Client: The site on this target, a plasmid stabilization system protein from Cyanophyceae, is mostly helical and mixes acidic and basic side chains with tyrosines and aliphatic residues. How does a nanobody cover the greasy parts while satisfying the charges?

The target sequence is: MSNKYQVIIQPEAEQGIKEAYYWISSYSPRNARSWLEGIYKAIMTLEQMPLRCSVAFENNFFEEEIRQLLYGKGKNTYRILFTVVEQTVHILYVRHSAQKPLSPEDDQQP

The starting nanobody is: QVQLVESGGGLVQVGGSLRLSCVVSGSFPSVNLIGWYRQAPGKRREMVADIFDVGVPDYAGSVKGRFTISRDNAKKTSYLQMNNVKPEDTGVYYCRLFSLGTYWGQGTQVTVSS

Predicted structure:
């Protein structure tokens, strides 16, 4: 029996991935492709034991329990912000680690 | 449940043209990388072209200037326009979708005859 979670990327997280890809591609198209493959693989690790990830600072501002998974190194670290509902992981945002923490105003739906 | 179906393969004369199509069905993130790979008998599968979203395509050096990748996101379809084909372009052409997972089509045979 598998304790596997479904992973769903929400529109705002998709937009964050798109923006990050184009930013990286502006100086290195090859690095952008590698980054994309890496971040999707990192997101897919949340199919197993997603609650292993630490609670995010944003959890103080939202009703849902928000967790984070870090991807990357040093200046090129991204925060994958997600919540778990039943057996589904909802990827809410993908943000560069240098961006300020989210507030409720920043959590606007498209 | 993501499925990719290639079409448009076949026999083409050296110097000729052929257009491959790949229709993607199922549920997948709208932001993804779609591309074309090829494999000749006894060789490893190699990248031919790919394109992220509606951005600038990337091409293998051996096909640059001869092949053009495009996509129609409304139809969930990718195209590979192959012009001025050469014998070394012979092989099975696979469509690839990369997002939360890697998905491949069944392949379509392209044979370049002299």
């Amino acid at each position: 029996m598998s304790n596997k979670y479904q992973v769903i990327i929400q529109p705002e997280a998709e937009q964050g991935i798109k923006e990050a890809y184009y930013w990286i591609s502006s100086y290195s198209p090859r690095n952008a492709r590698s980054w994309l493959e890496g971040i999707y693989k990192a997101i897919m690790t949340l199919e197993q034991m997603p609650l292993r990830c630490s609670v995010a600072f944003e959890n103080n501002f939202f009703e849902e329990e928000i967790r984070q998974l870090l991807y990357g190194k040093g200046k090129n670290t991204y925060r994958i912000l997600f919540t778990v509902v039943e057996q589904t992981v909802h990827i809410l945002y993908v943000r560069h680690s240098a961006q300020k923490p989210l507030s409720p105003e920043d959590d606007q739906q498209p | 449940q993501v499925q990719l179906v290639e079409s448009g393969g076949g026999l083409v004369q050296v110097g000729g043209s052929l257009r491959l199509s790949c229709v993607v069905s199922g549920s997948f993130p709208s932001v993804n990388l779609i591309g074309w790979y090829r494999q000749a008998p006894g060789k490893r599968r190699e990248m031919v072209a790919d394109i992220f979203d509606v951005g600038v395509p990337d091409y293998a050096g051996s096909v640059k200037g001869r092949f053009t990748i495009s996509r129609d996101n409304a139809k969930k379809t990718s195209y590979l326009q192959m012009n001025n084909v050469k014998p070394e372009d012979t092989g099975v052409y696979y469509c690839r979708l990369f997002s939360l997972g890697t998905y491949w089509g069944q392949g379509t045979q392209v044979t370049v005859s002299s």

Consultant: We can take it one variant at a time. All structures and binding effects here are computed predictions, not measurements. Numbering runs sequentially along each chain, with no antibody scheme, and substitutions are always in the binder.

Client: What does P29S in CDR1 do?

Consultant: It is predicted to be harmless but no help. The proline rests against target I9, whereas serine hydrogen-bonds to target E14, apparently an even trade. The starting design remains the current lead.

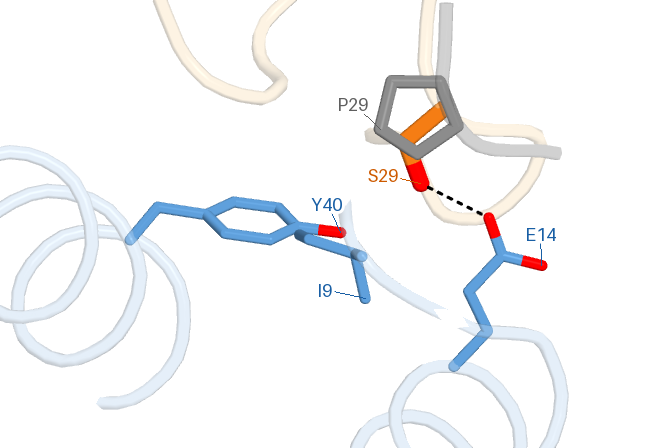
P29S near target I9, E14 and Y40, with the old side chain gray, the new one orange and target residues blue. Dashes in these pictures mark polar contacts in a single prediction; the text follows the consensus of the predictions, so the two can differ.

Client: And V54E in CDR2?

Consultant: Predicted binding is about the same. Either side chain only grazes target Y22, and the contacts that rearrange elsewhere seem to cancel out. It is not kept.

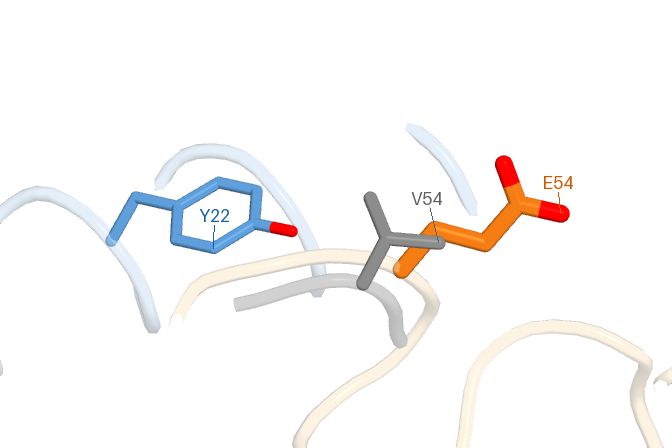
V54E beside target Y22.

Client: What about P29D/D53S, spanning both loops?

Consultant: The pair is expected to hurt. It removes the proline on target I9 and an aspartate that forms a salt bridge with target K18 and a hydrogen bond with Y22. The variant has no reliable pose, and neither substitution can be singled out.

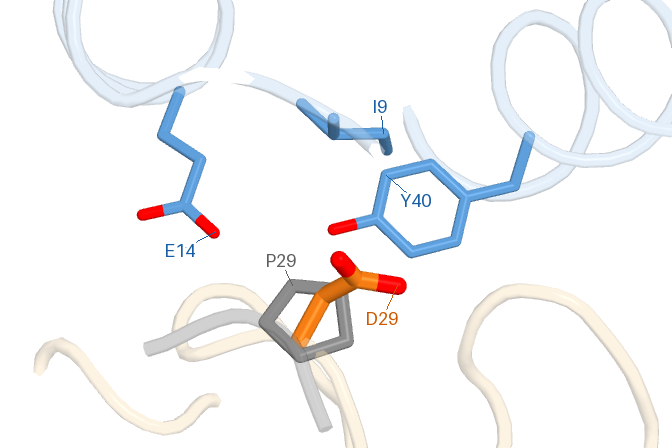
P29D with target I9, E14 and Y40.

Client: How does L33I/F52H fare, again in CDR1 and CDR2?

Consultant: Predicted binding is weaker. Isoleucine sits more closely against target R33 and L36, but histidine contacts only target Y21, where phenylalanine spans K18, Y21, Y22 and L36. Binder D53 also loses its salt bridge. The smaller, more polar ring may cover this patch poorly, though its effect is not isolated.

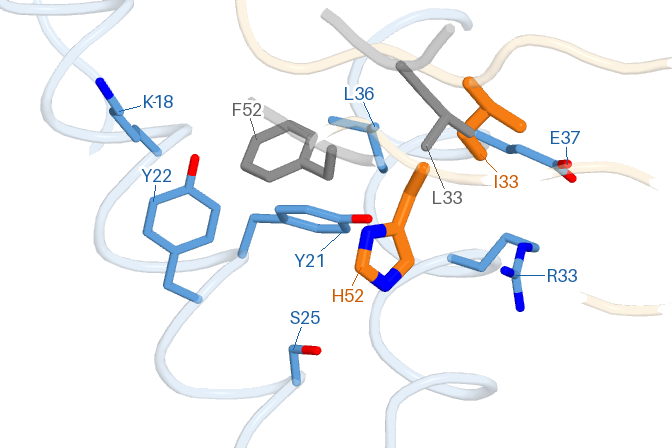
L33I/F52H among target K18, Y21, Y22, R33 and L36.

Client: What happens with F98L in CDR3?

Consultant: It is predicted to improve binding. Phenylalanine lies against target E37 and Y40, while leucine lies against L36 and E37, and binder L33 settles onto target R33 and L36. The smaller, branched side chain may fit this helix face better. This variant becomes the current lead.

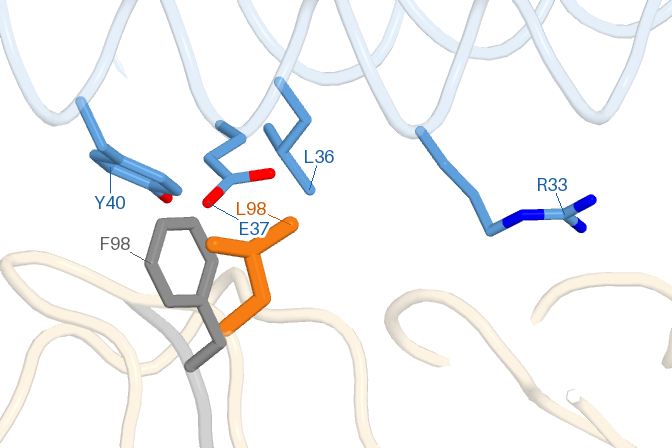
F98L with target R33, L36, E37 and Y40.

Client: And F52G/S99N, in CDR2 and CDR3?

Consultant: This is predicted to be very harmful. Asparagine gains contact with target Y40, but glycine leaves only a faint touch on Y21 in place of the ring's broad packing, and binder D53's salt bridge goes too. Losing the ring is the likelier cause, though the substitutions come together.

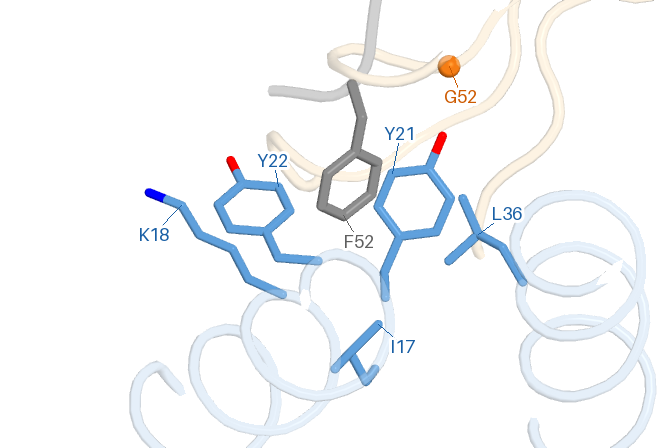
F52G facing target K18, Y21, Y22 and L36.

Client: What about D53E/V54L in CDR2?

Consultant: Predicted binding hardly changes, so the current lead stays. Leucine, like valine, just brushes target Y22. Glutamate keeps the negative charge but loses the salt bridge to target K18, suggesting that this bridge is dispensable here.

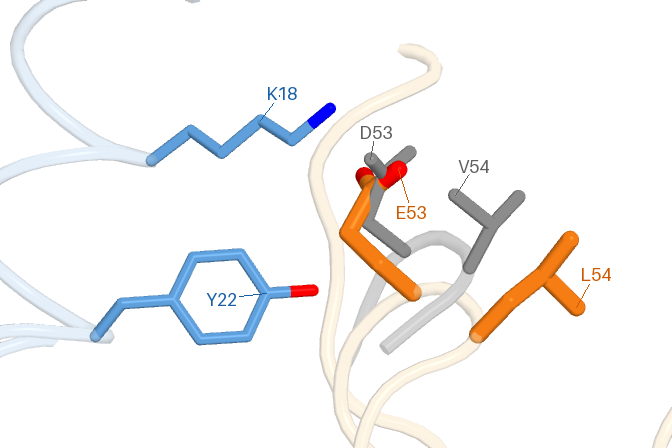
D53E/V54L beside target K18 and Y22.

Client: And P29S/S30G in CDR1?

Consultant: Predicted binding is stronger. Binder S30's hydrogen bond to target E14 disappears, but binder V31 now bonds to E14 through its backbone and packs against I17, while binder L98 reaches target Y40. Glycine's flexibility may let the loop settle closer. P29S alone makes no difference in the starting design, which points toward S30G without proving it. Both join F98L in the current lead.

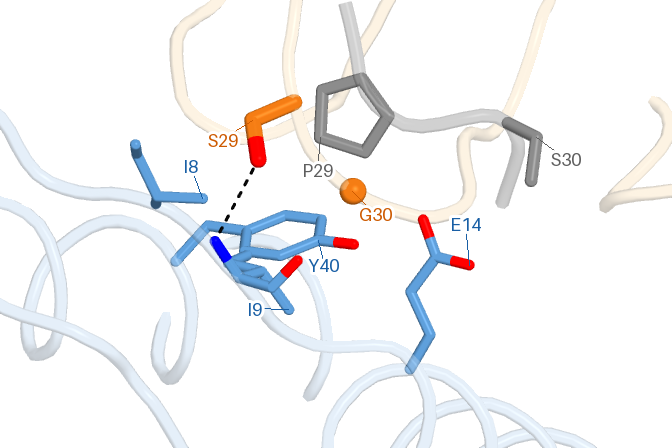
P29S/S30G near target I9, E14 and Y40, with the old binder laid onto the new pose.

Client: What does V56F in CDR2 do?

Consultant: It is expected to hurt badly. Valine has no lasting target contact, whereas phenylalanine presses on target K18, Y21 and L36, a patch binder F52 already occupies. The pose shifts, and binder V31 loses target E14 and I17. The added ring seems to gain its contacts by displacing better ones.

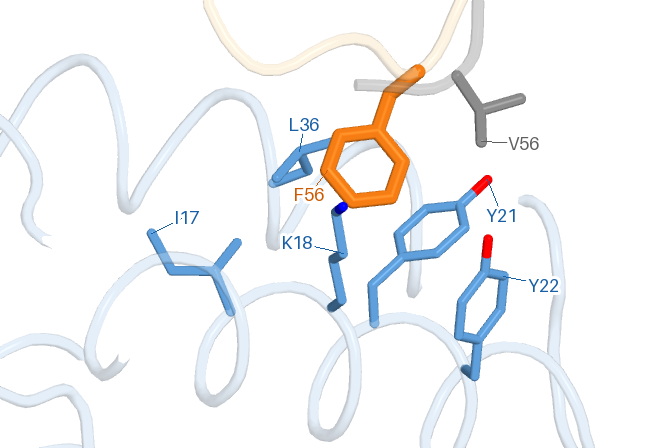
V56F with target K18, Y21 and L36, the old binder laid onto the new pose.

Client: How about V31P/L33E in CDR1?

Consultant: Predicted binding is far weaker. Valine packs against target E14, I17 and K18, with backbone hydrogen bonds to E14 and Y40. Proline, which has no backbone NH, ends up on target Y21 and L36 in a different pose. Glutamate forms a salt bridge with target R33 but gives up leucine's contact with L36. Either substitution could be responsible.

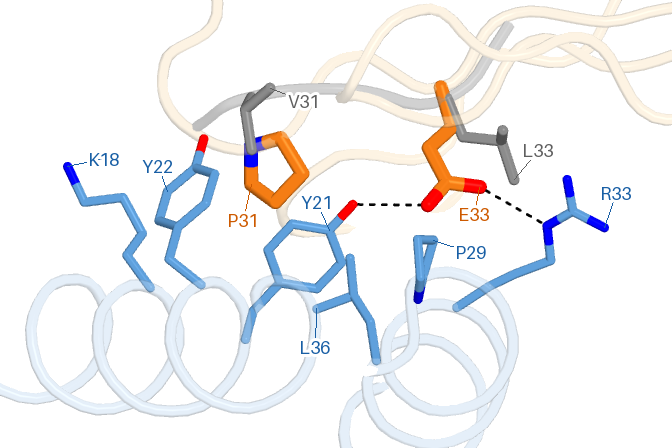
V31P/L33E near target Y21, R33 and L36, with the old binder laid onto the new pose.

Client: And D50G in CDR2?

Consultant: That is predicted to impair binding severely. Aspartate forms a salt bridge with target R33, and glycine offers nothing in its place. As a lone substitution, it suggests that this charge pair matters, though glycine could also loosen the binder locally.

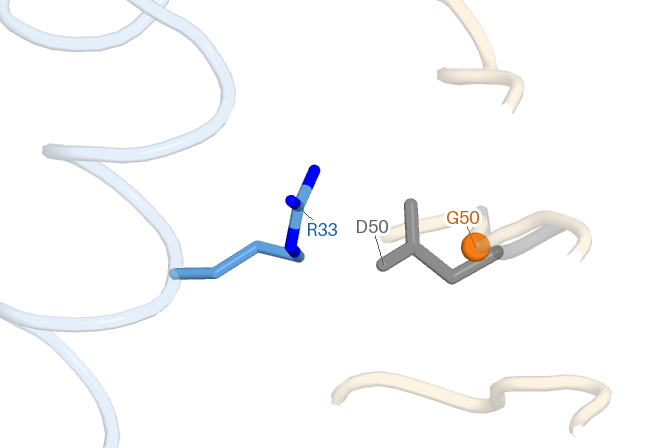
D50G opposite target R33.

Client: What about D50N/F52Y in the same loop?

Consultant: Predicted binding is much weaker, and no dependable pose emerges. Asparagine removes the charge that pairs with target R33, while tyrosine adds a hydroxyl to a closely packed ring. The result is consistent with D50G, but leaves F52Y's own effect unknown.

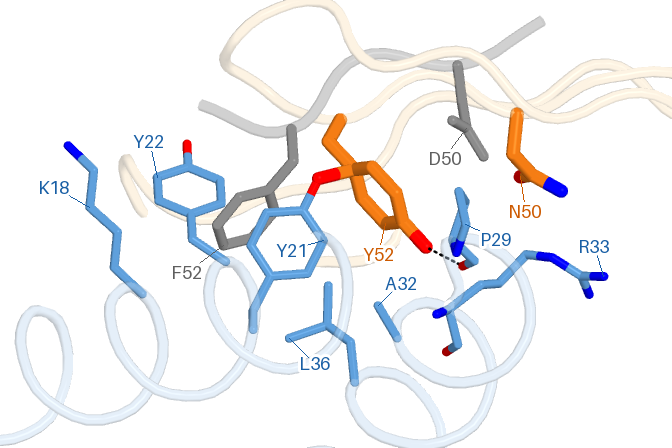
D50N/F52Y with target K18, Y21, Y22, R33 and L36.

Client: And G55L/L98P, in CDR2 and CDR3?

Consultant: These are expected to hurt greatly. Leucine adds bulk where glycine skims target Y22, and proline replaces the leucine lying on target L36, E37 and Y40. Either might distort its loop, but the pose is too uncertain to tell.

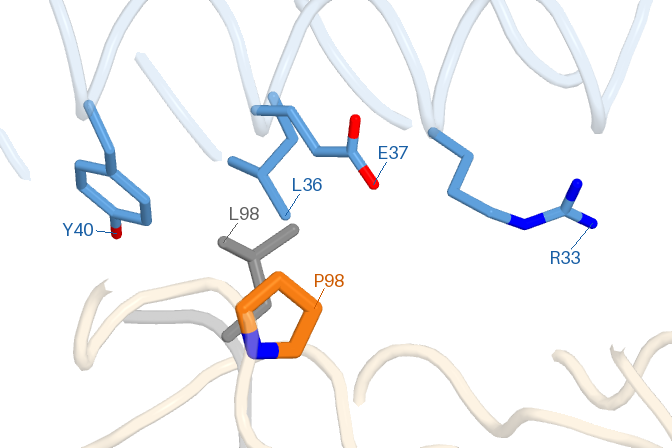
L98P near target L36, E37 and Y40, with the variant laid onto the earlier design's pose.

Client: What does D58T in CDR2 do?

Consultant: It is predicted to be strongly harmful. In the current lead, this aspartate rests on the target's P29 and forms a salt bridge with its R33, while neutral threonine scarcely reaches either. Some packing elsewhere is lost too. The arginine appears to want binder D58 as well as D50.

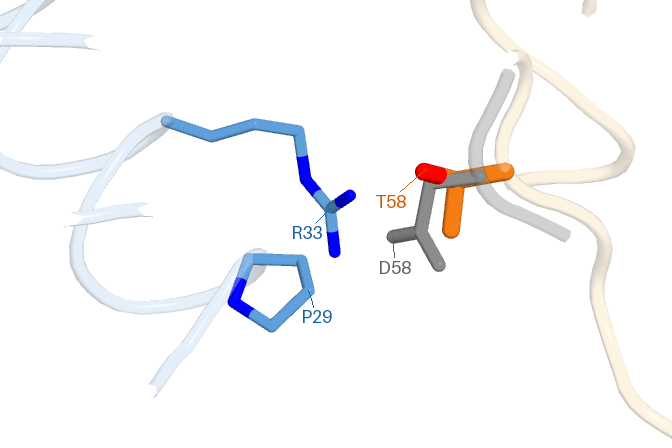
D58T beside target P29 and R33.

Client: And F28Y in CDR1?

Consultant: It is predicted to be harmless. Neither ring makes steady contact with the target, so the hydroxyl presumably has little to affect. It is not carried forward.

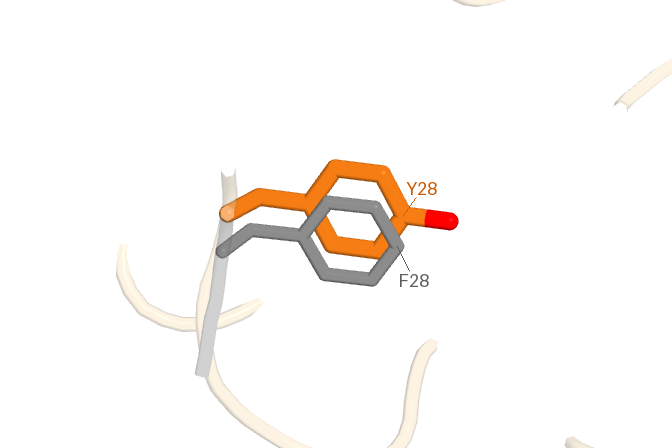
F28Y, with no target residue close enough to draw.

Client: What about R96I/S99G in CDR3?

Consultant: Predicted binding is far weaker. Isoleucine cannot replace arginine's salt bridge with target E37, while serine has only a light touch on Y40 to lose. That makes the arginine the main suspect, but there is no trustworthy pose, and glycine may also unsettle the loop.

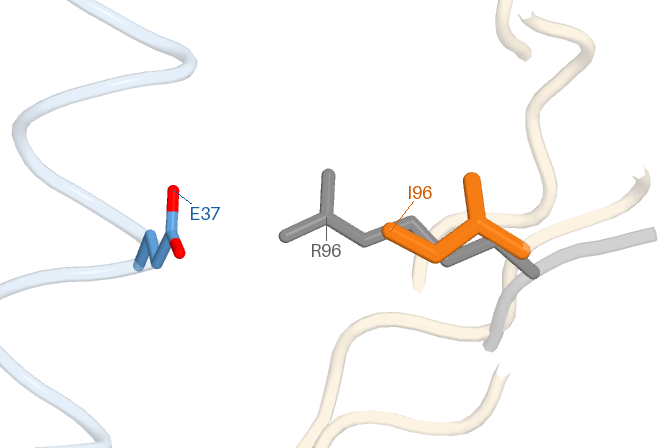
R96I opposite target E37.

Client: Does V54E behave differently in the current lead?

Consultant: Again it is expected neither to help nor to hurt. Both residues are marginal to target Y22, as expected at the rim of an interface. The valine stays.

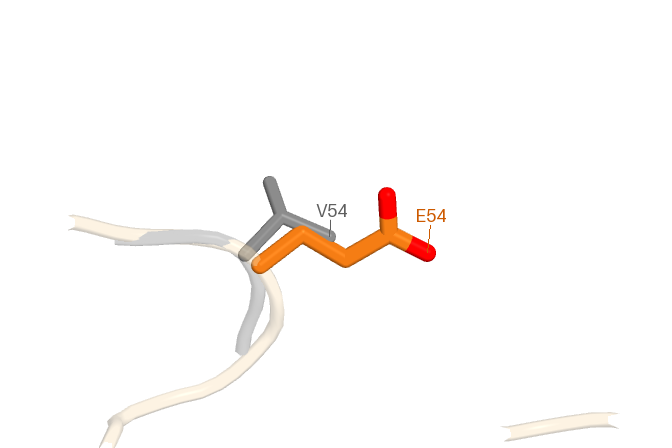
V54E, with no target residue close enough to draw.

Client: And G55P next door?

Consultant: Predicted binding is essentially unchanged, and it is not adopted. The faint contact with target Y22 goes, as does binder V31's backbone bond to target E14, so losing that bond need not be costly by itself.

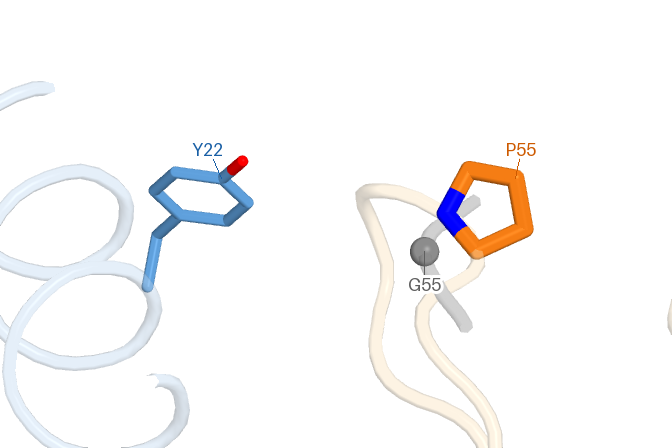
G55P near target Y22.

Client: What about D53F in CDR2?

Consultant: It is predicted to impair binding sharply. Phenylalanine still packs against target K18 but cannot form the salt bridge, and binder D58 loses its packing on target P29. Since D53E/V54L loses that bridge harmlessly, the trouble may be the missing negative charge or the ring's bulk.

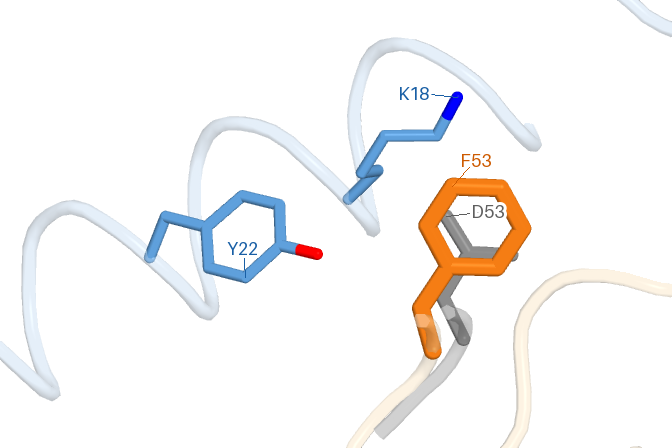
D53F with target K18 and Y22.

Client: Which design comes out best overall?

Consultant: The one carrying P29S/S30G/F98L. Its predicted binding is far stronger than the starting design's, and its interface is modelled with confidence.

Its sequence is: QVQLVESGGGLVQVGGSLRLSCVVSGSFSGVNLIGWYRQAPGKRREMVADIFDVGVPDYAGSVKGRFTISRDNAKKTSYLQMNNVKPEDTGVYYCRLLSLGTYWGQGTQVTVSS

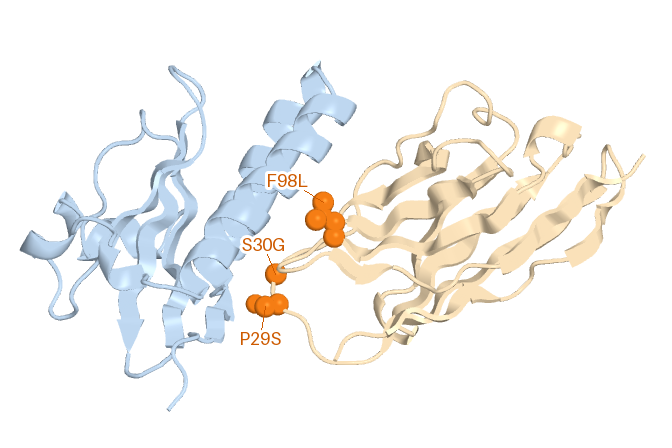
The final complex, with the target pale blue, the binder pale orange and side chains that differ from the start as orange spheres.

Client: So what does this target want from a binder?

Consultant: The predictions favor hydrophobic packing flanked by matched charges. Binder D50 and D58 should stay acidic for target R33, and position 53 acidic near target K18. Binder R96 pairs with target E37, though the evidence for it comes only from a double substitution, as does that for binder F52 on target K18, Y21, Y22 and L36.

Along the helix carrying target L36 and Y40, leucine is favored over phenylalanine at binder position 98. Binder L33 packs nearby, and binder L100, never varied, covers target V7, I9, Y40, I43 and M44. In CDR1, serine and glycine at 29 and 30 appear to help V31 settle against target E14, I17 and K18.

Binder positions 28, 54 and 55 tolerate some changes without gain. The predictions argue against neutralizing the aspartates or adding phenylalanine at 53 or 56 and, less certainly, against shrinking F52 or placing proline at 31 or 98.